# Substitutions in a minibinder for diphthamide biosynthesis protein 3

The target is diphthamide biosynthesis protein 3.

Target sequence: MSVFHDEVEIEDFEYDEDTETYYYPCPCGDRFAITKEDLENGEEVATCPSCSLIVKVIYDKDEFMQGEVVAEPVASKPELLKC

Starting binder: SLRREVIRLLKIFDLMERVFRRNGMEHVLRRHAYAFRRYLELKRAFRADPNSPELREMAAELERLHLEVRDEFMRDAEEAARRALARAARRASR

Every structure and binding effect here is computed rather than measured.

## Step 1: R18I/R22K

Binder residues R18 and R22, on helix 1, both form salt bridges with target D6, and R22 hydrogen-bonds to the target's H5 backbone. Does R18I/R22K damage binding?

It does; predicted binding suffers. I18 still rests against D6, while K22 only grazes the target. Losing both salt bridges and the hydrogen bond is the likely cost.

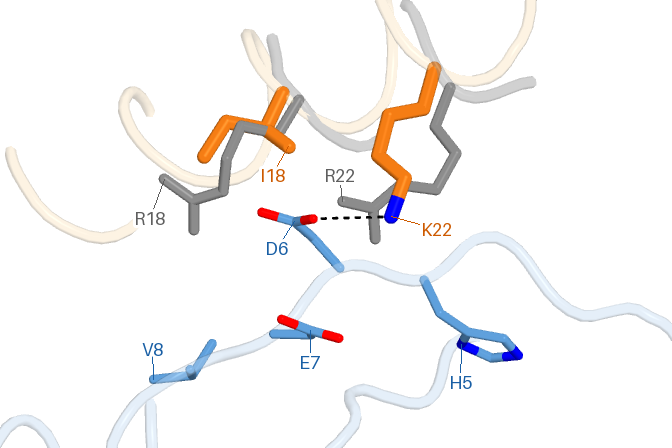
R18I/R22K beside target H5, D6, E7 and V8, with old side chains gray, new ones orange and target residues blue. Only one of the repeated predictions is pictured each time, with dashes for its possible hydrogen bonds; some don't hold up in repeat predictions, and the text doesn't count them.

## Step 2: R8M/R22H

On helix 1, R8 lies against target P25, while R22 holds target H5 and D6. Does R8M/R22H make the association less stable?

Yes, the modelled association becomes less stable. No reliable pose emerges, but a shorter, mostly neutral histidine probably cannot replace arginine beside D6.

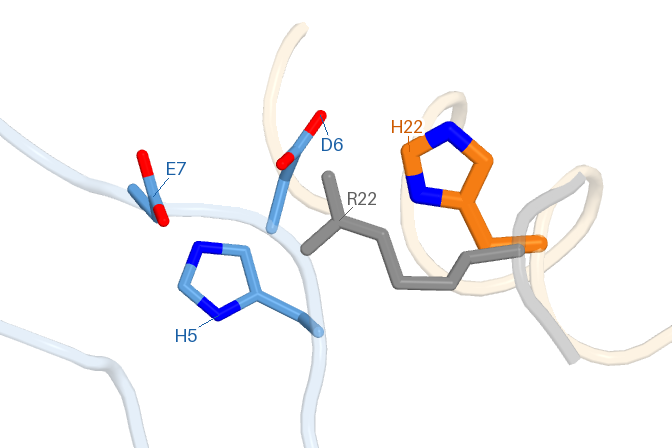
R22H near target H5, D6 and E7.

## Step 3: K11R/I12Y

Binder K11 hydrogen-bonds to the target's D12 backbone and touches its Y24 and P25; neighboring I12 meets target P25 and P27. Which way does affinity move with K11R/I12Y?

Sharply downward, in the prediction. The pose is uncertain, though tyrosine may be too bulky to sit against the two prolines.

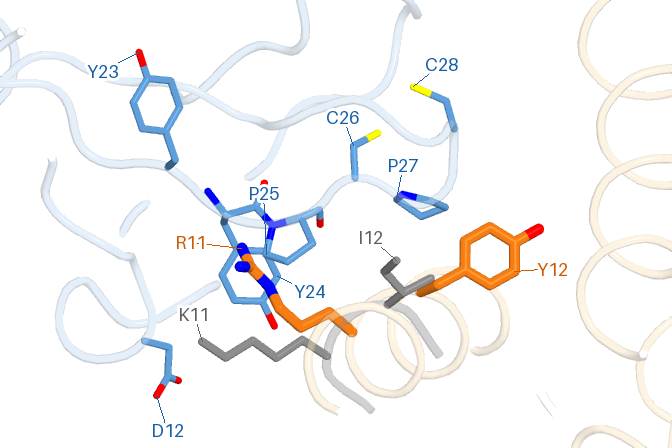
K11R/I12Y laid onto the earlier pose, near target D12, Y24, P25 and P27.

## Step 4: R4K/R8W

Early in helix 1, R4 forms a salt bridge with target E14, and R8 touches target P25. Will R4K/R8W bind worse?

Yes, it is predicted to bind worse. Without a trustworthy structure, lysine's shorter reach and tryptophan's bulk remain only possible causes.

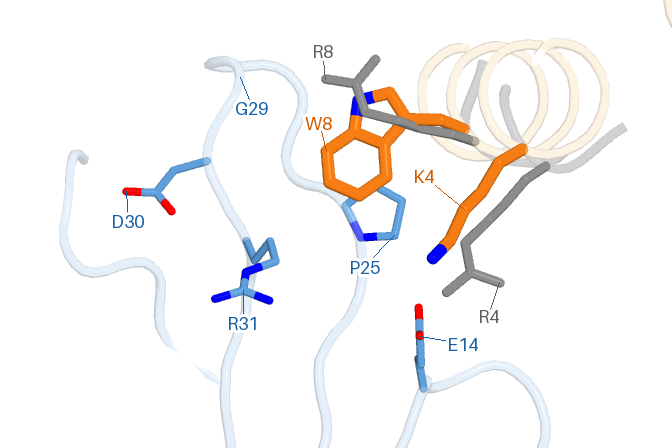
R4K/R8W with target E14, P25 and G29.

## Step 5: R18A/F73E

Binder R18 pairs with target D6, and F73, on helix 3, leans on target F4 and L53. Say we introduce R18A/F73E: gain, loss or no real change?

A large predicted loss, with no dependable pose. Alanine cannot form the salt bridge, and glutamate presumably suits the hydrophobic patch poorly.

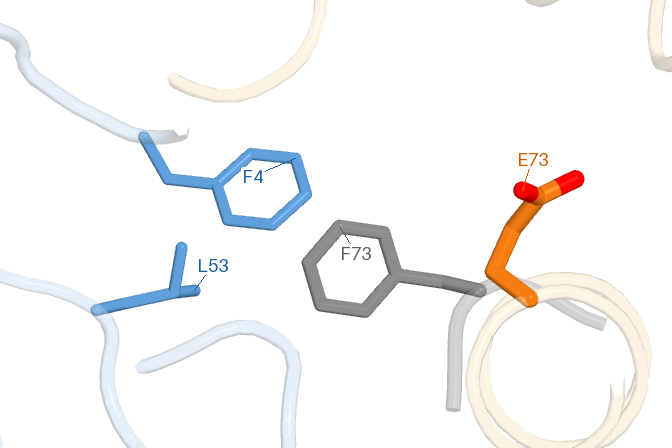
F73E laid onto the earlier pose, beside target F4 and L53.

## Step 6: R8S/F73D

Binder R8 contacts target P25, and F73 contacts target F4 and L53. Does R8S/F73D harm binding?

It does; computed binding suffers badly. The geometry is unresolved, but a second acid at position 73 faring poorly suggests this site needs a nonpolar residue, although R8S may contribute.

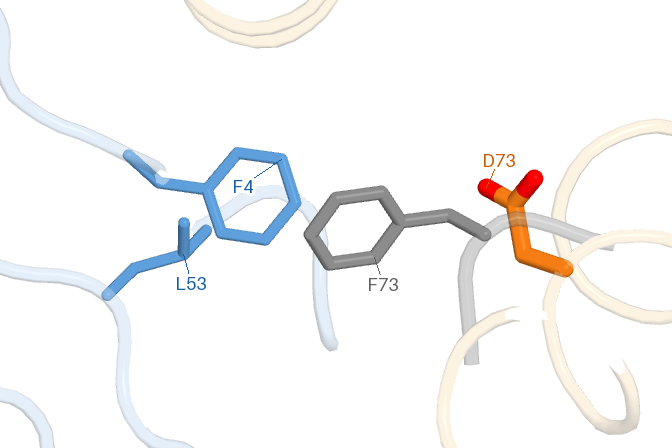
F73D laid onto the earlier pose, beside target F4 and L53.

## Step 7: K11R/M25V

Binder K11 meets target D12, Y24 and P25, while M25, in a binder loop, touches target F4. Does K11R/M25V destabilize the complex?

Yes, predicted stability falls, and the binder cannot be placed with confidence. Both variants containing K11R have lost ground, hinting that lysine fits better, though neither isolates it.

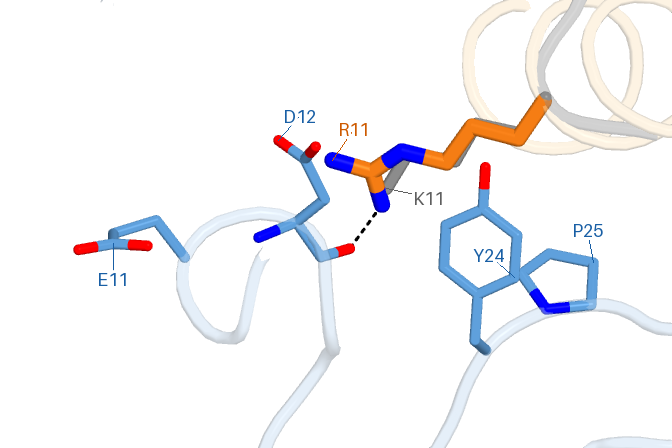
K11R near target E11, D12, Y24 and P25.

## Step 8: L15M/F20Y

The start is still the incumbent. On its helix 1, L15 sits among target D6, Y24, P27 and F32, while F20 has no consistent target contact. Where does affinity go with L15M/F20Y?

Strongly upward in the model, and this variant becomes the incumbent. M15 keeps leucine's partners and adds target V55, Y20 meets target F4, and I12 gains target C26. Binder R18 and M25 lose their packing against target D6 and F4, respectively. Flexible methionine and the new aromatic contact may both improve the fit; their shares cannot be separated here.

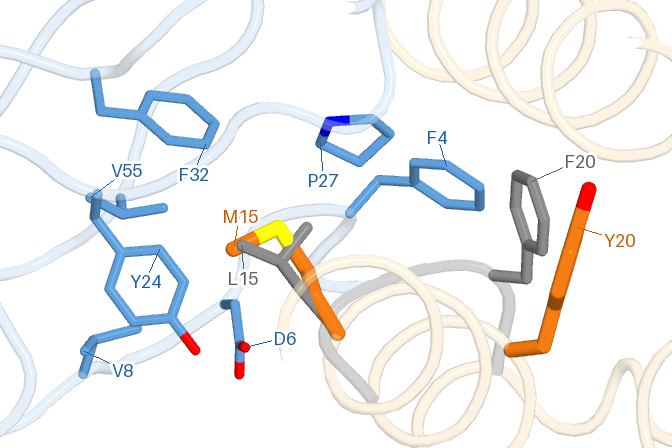
L15M/F20Y among target F4, D6, Y24, P27, F32 and V55.

## Step 9: M15H/A77V

Binder M15 now touches target D6, Y24, P27, F32 and V55, and A77, on helix 3, touches target F4. Is M15H/A77V going to bind worse?

Yes, far worse by prediction. H15 loses Y24 and V55, although V77 adds target L53. A polar ring probably fills methionine's largely hydrophobic site badly.

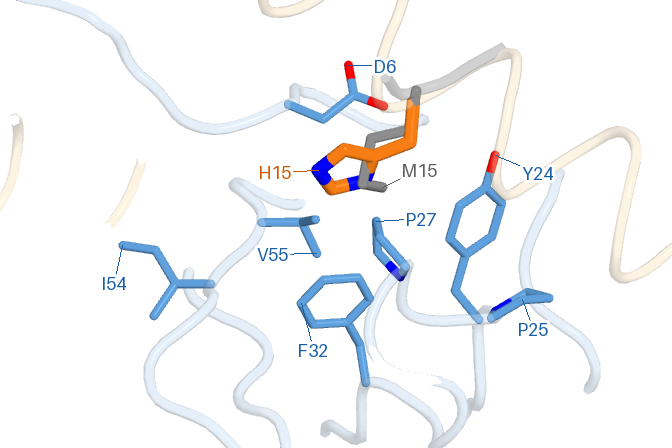
M15H with target D6, Y24, P27, F32 and V55.

## Step 10: M15L/R18K

Binder M15 occupies that same site, and R18 forms its salt bridge with target D6. Suppose we make M15L/R18K: gain, loss or little change?

A predicted loss. L15 lacks the contact with target Y24, and K18 touches D6 without a salt bridge. Both substitutions are conservative, yet each may sacrifice useful reach.

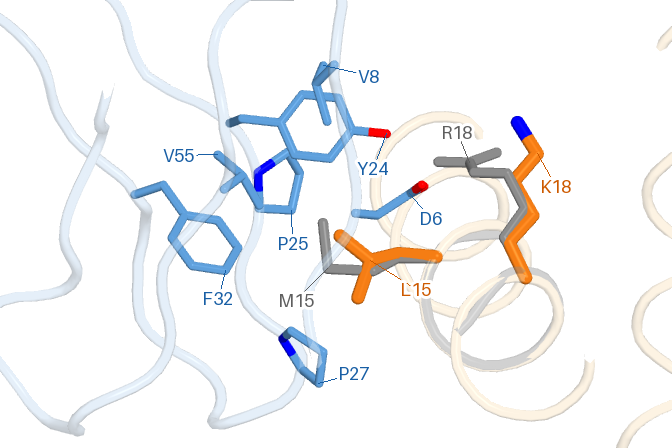
M15L/R18K near target D6, Y24, P27 and F32.

## Step 11: R8P/V19E

Within helix 1, R8 rests on target P25, and V19 on target F4, H5 and D6. Does R8P/V19E impair binding?

It does; modelled binding suffers greatly. E19 gains hydrogen bonds to the H5 and D6 backbone but brings its negative charge close to D6, and binder R22 loses its salt bridge. Repulsion is a likely cause, and P8, though still touching P25, may strain the helix.

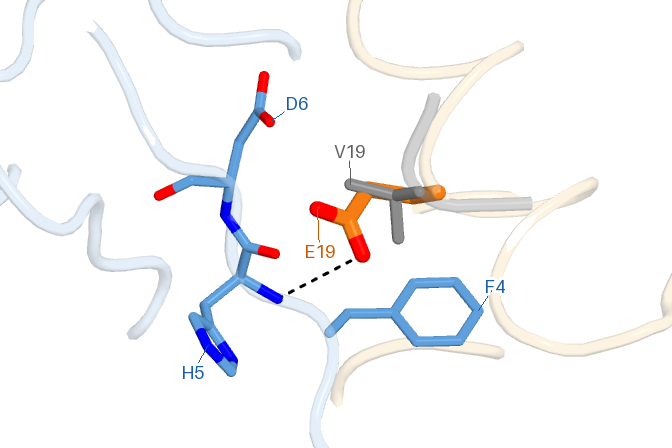
V19E beside target F4, H5 and D6.

## Step 12: D14R/A81R

Neither D14 on helix 1 nor A81 on helix 3 steadily contacts the target. Does D14R/A81R make the association less stable?

No, it is predicted to become more stable, and this variant takes over as incumbent. R14 only brushes target D6 and Y24, as R81 does target S52. Binder R18 regains packing against D6, and R22 reaches target V3. Such light contacts explain little; added positive charge may suit this acidic target.

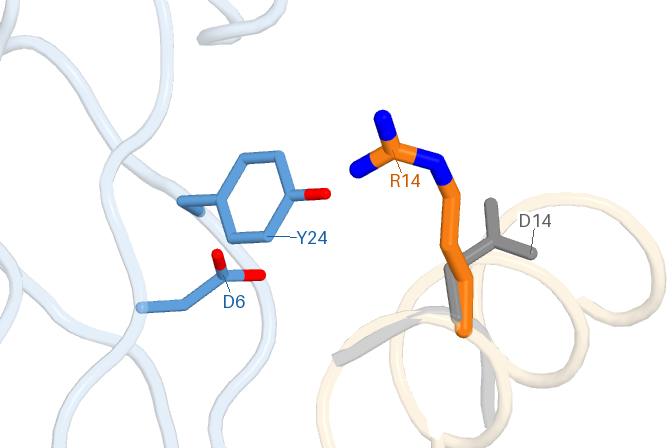
D14R near target D6 and Y24.

## Step 13: F73I/A77E

In the incumbent, F73 covers target F4, P27 and L53, and A77 also meets F4. In which direction does F73I/A77E move affinity?

Steeply downward, as computed. I73 scarcely reaches P27 and L53. E77 hydrogen-bonds to target S52, but binder N23 loses its bond to the target's V3 backbone. One new polar contact apparently cannot repay these losses.

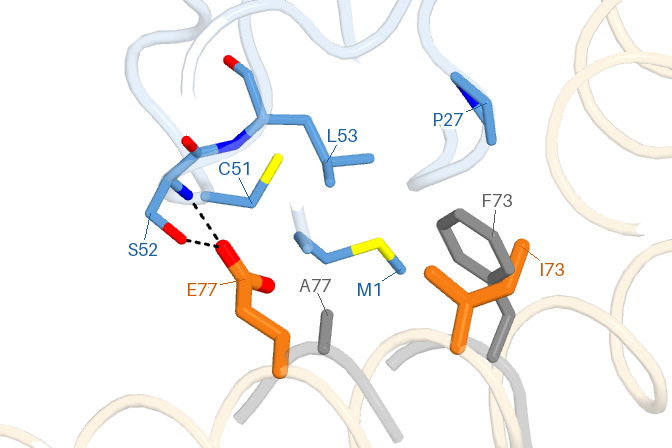
F73I/A77E near target P27, S52 and L53, with the old binder laid onto the new pose.

## Step 14: R8H/A80D

Binder R8 touches target P25 and hydrogen-bonds to the target's G29 backbone; A80, on helix 3, adjoins target F4. Will R8H/A80D bind less well?

Yes, much less well in the prediction. H8 keeps P25 but loses the hydrogen bond. D80 bonds to target S2 while still against F4, where burying a charge is probably costly.

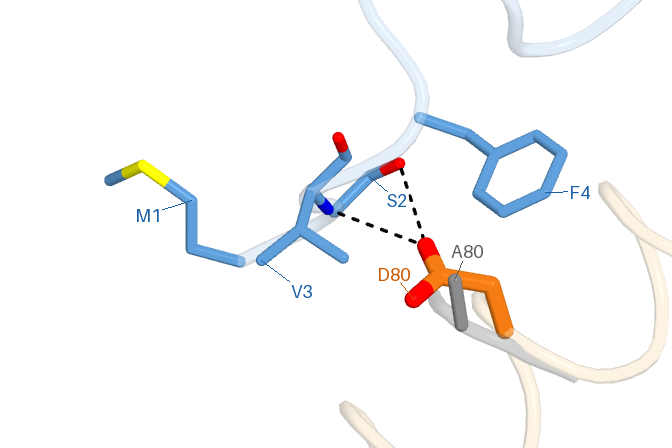
A80D with target M1, S2, V3 and F4.

## Step 15: M15L/R18Y

Binder M15 nestles against target D6, Y24, P27 and F32, and R18 pairs with D6. Say we build M15L/R18Y: does binding gain, lose or hold?

It is predicted to lose heavily. L15 again misses Y24, and Y18 touches D6 without a salt bridge. The drop exceeds that with M15L/R18K, suggesting positive charge matters at position 18, although the incumbents differ.

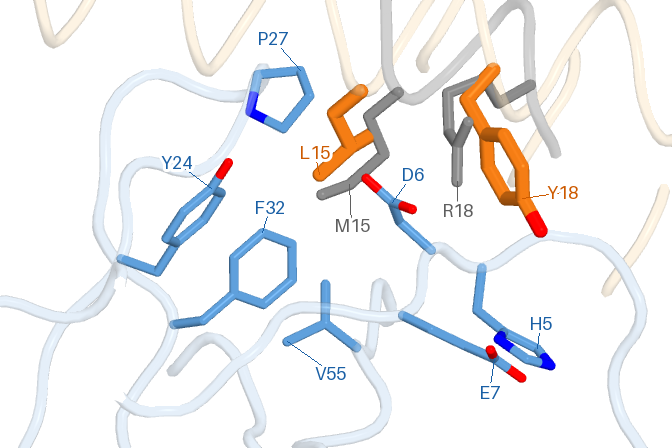
M15L/R18Y among target D6, Y24, P27 and F32.

## Step 16: H66I/A80I

On helix 3, H66 hydrogen-bonds to the target's P27 backbone, and A80 touches target F4. Does H66I/A80I damage binding?

It does; predicted binding suffers severely. Neither isoleucine keeps a steady contact, the binder shifts, and its V19 leaves target F4 and H5 while contacts form elsewhere. Isoleucine cannot supply histidine's hydrogen bond and may be too large at position 80.

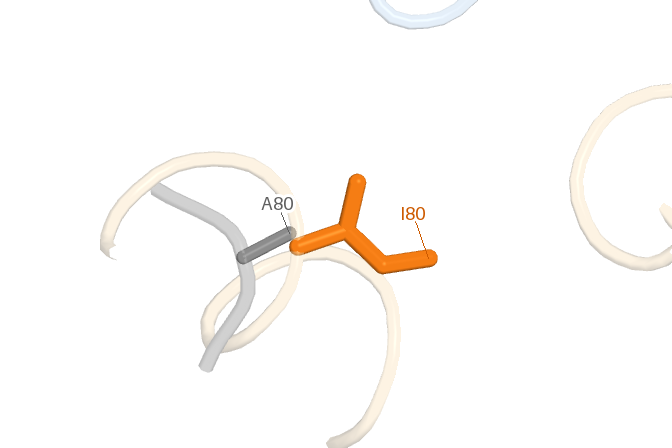
A80I with the old binder laid onto the new pose and no target residue near enough to draw.

## Step 17: R8K/F73W

Binder R8 engages target P25 and G29, and F73 lies on target F4, P27 and L53. Does R8K/F73W loosen the association?

Yes, the computed association is less stable. W73 keeps all three partners, but K8 loses the G29 hydrogen bond, and binder R18 and V19 lose packing against target D6. The larger ring may disturb the fit nearby, or the missing bond may be responsible.

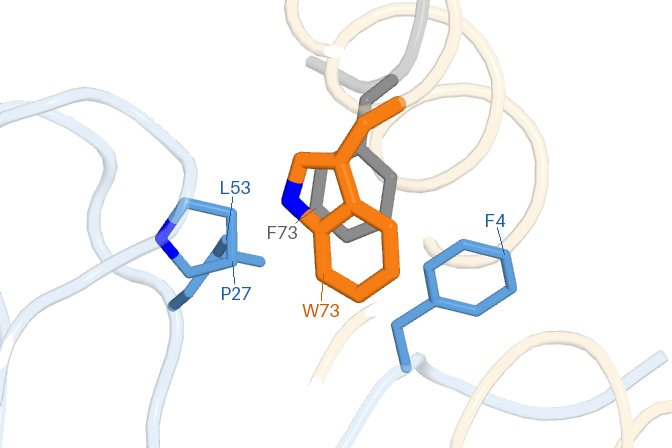
F73W against target F4, P27 and L53.

## Step 18: L40R/R81H

Binder L40, on helix 2, has no lasting target contact, and R81 merely skims target S52. Which way does affinity move with L40R/R81H?

Nowhere much; predicted affinity stays about level, and the incumbent remains. R40 finds no steady partner. The pose shifts, with H81 bonding to the target's V3 backbone and touching its V3 and H5, while binder V19 leaves target F4 and D6. Gains and losses plausibly cancel.

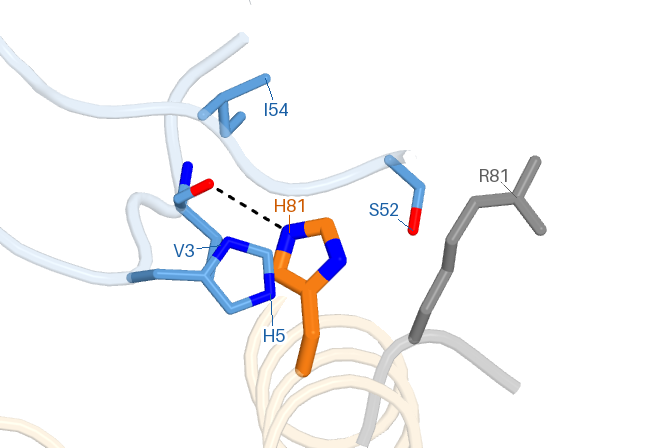
R81H near target V3, H5, S52 and I54.

## What the predictions favor

The best design overall carries D14R/L15M/F20Y/A81R. Its interface is modelled with confidence, and it is predicted to bind far better than the start.

Final binder: SLRREVIRLLKIFRMMERVYRRNGMEHVLRRHAYAFRRYLELKRAFRADPNSPELREMAAELERLHLEVRDEFMRDAEEARRRALARAARRASR

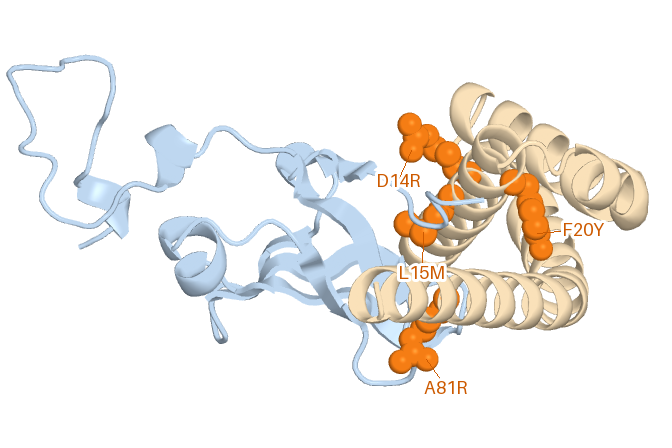
The final complex, with the target pale blue, the binder pale orange and side chains that differ from the start as orange spheres.

What, then, does this target want? Because the substitutions come in pairs, preferences at single positions are inferences. The predictions favor a hydrophobic center on helix 1: I12 and M16 against target P27, M15 against target Y24 and F32, and V19 and Y20 against target F4. Helix 3 completes it with phenylalanine at 73, M74 beside target L53, and small alanines at 77 and 80.

Around that center, they favor arginines at binder positions 18 and 22 near target H5 and D6, R4 opposite target E14, and perhaps extra positive charge at 14 and 81. Binder R8, K11, N23 and H66 supply hydrogen bonds to the target's backbone. They disfavor variants with acids at binder positions 19, 73, 77 or 80, histidine or leucine at 15, or added bulk at 12, 73 or 80.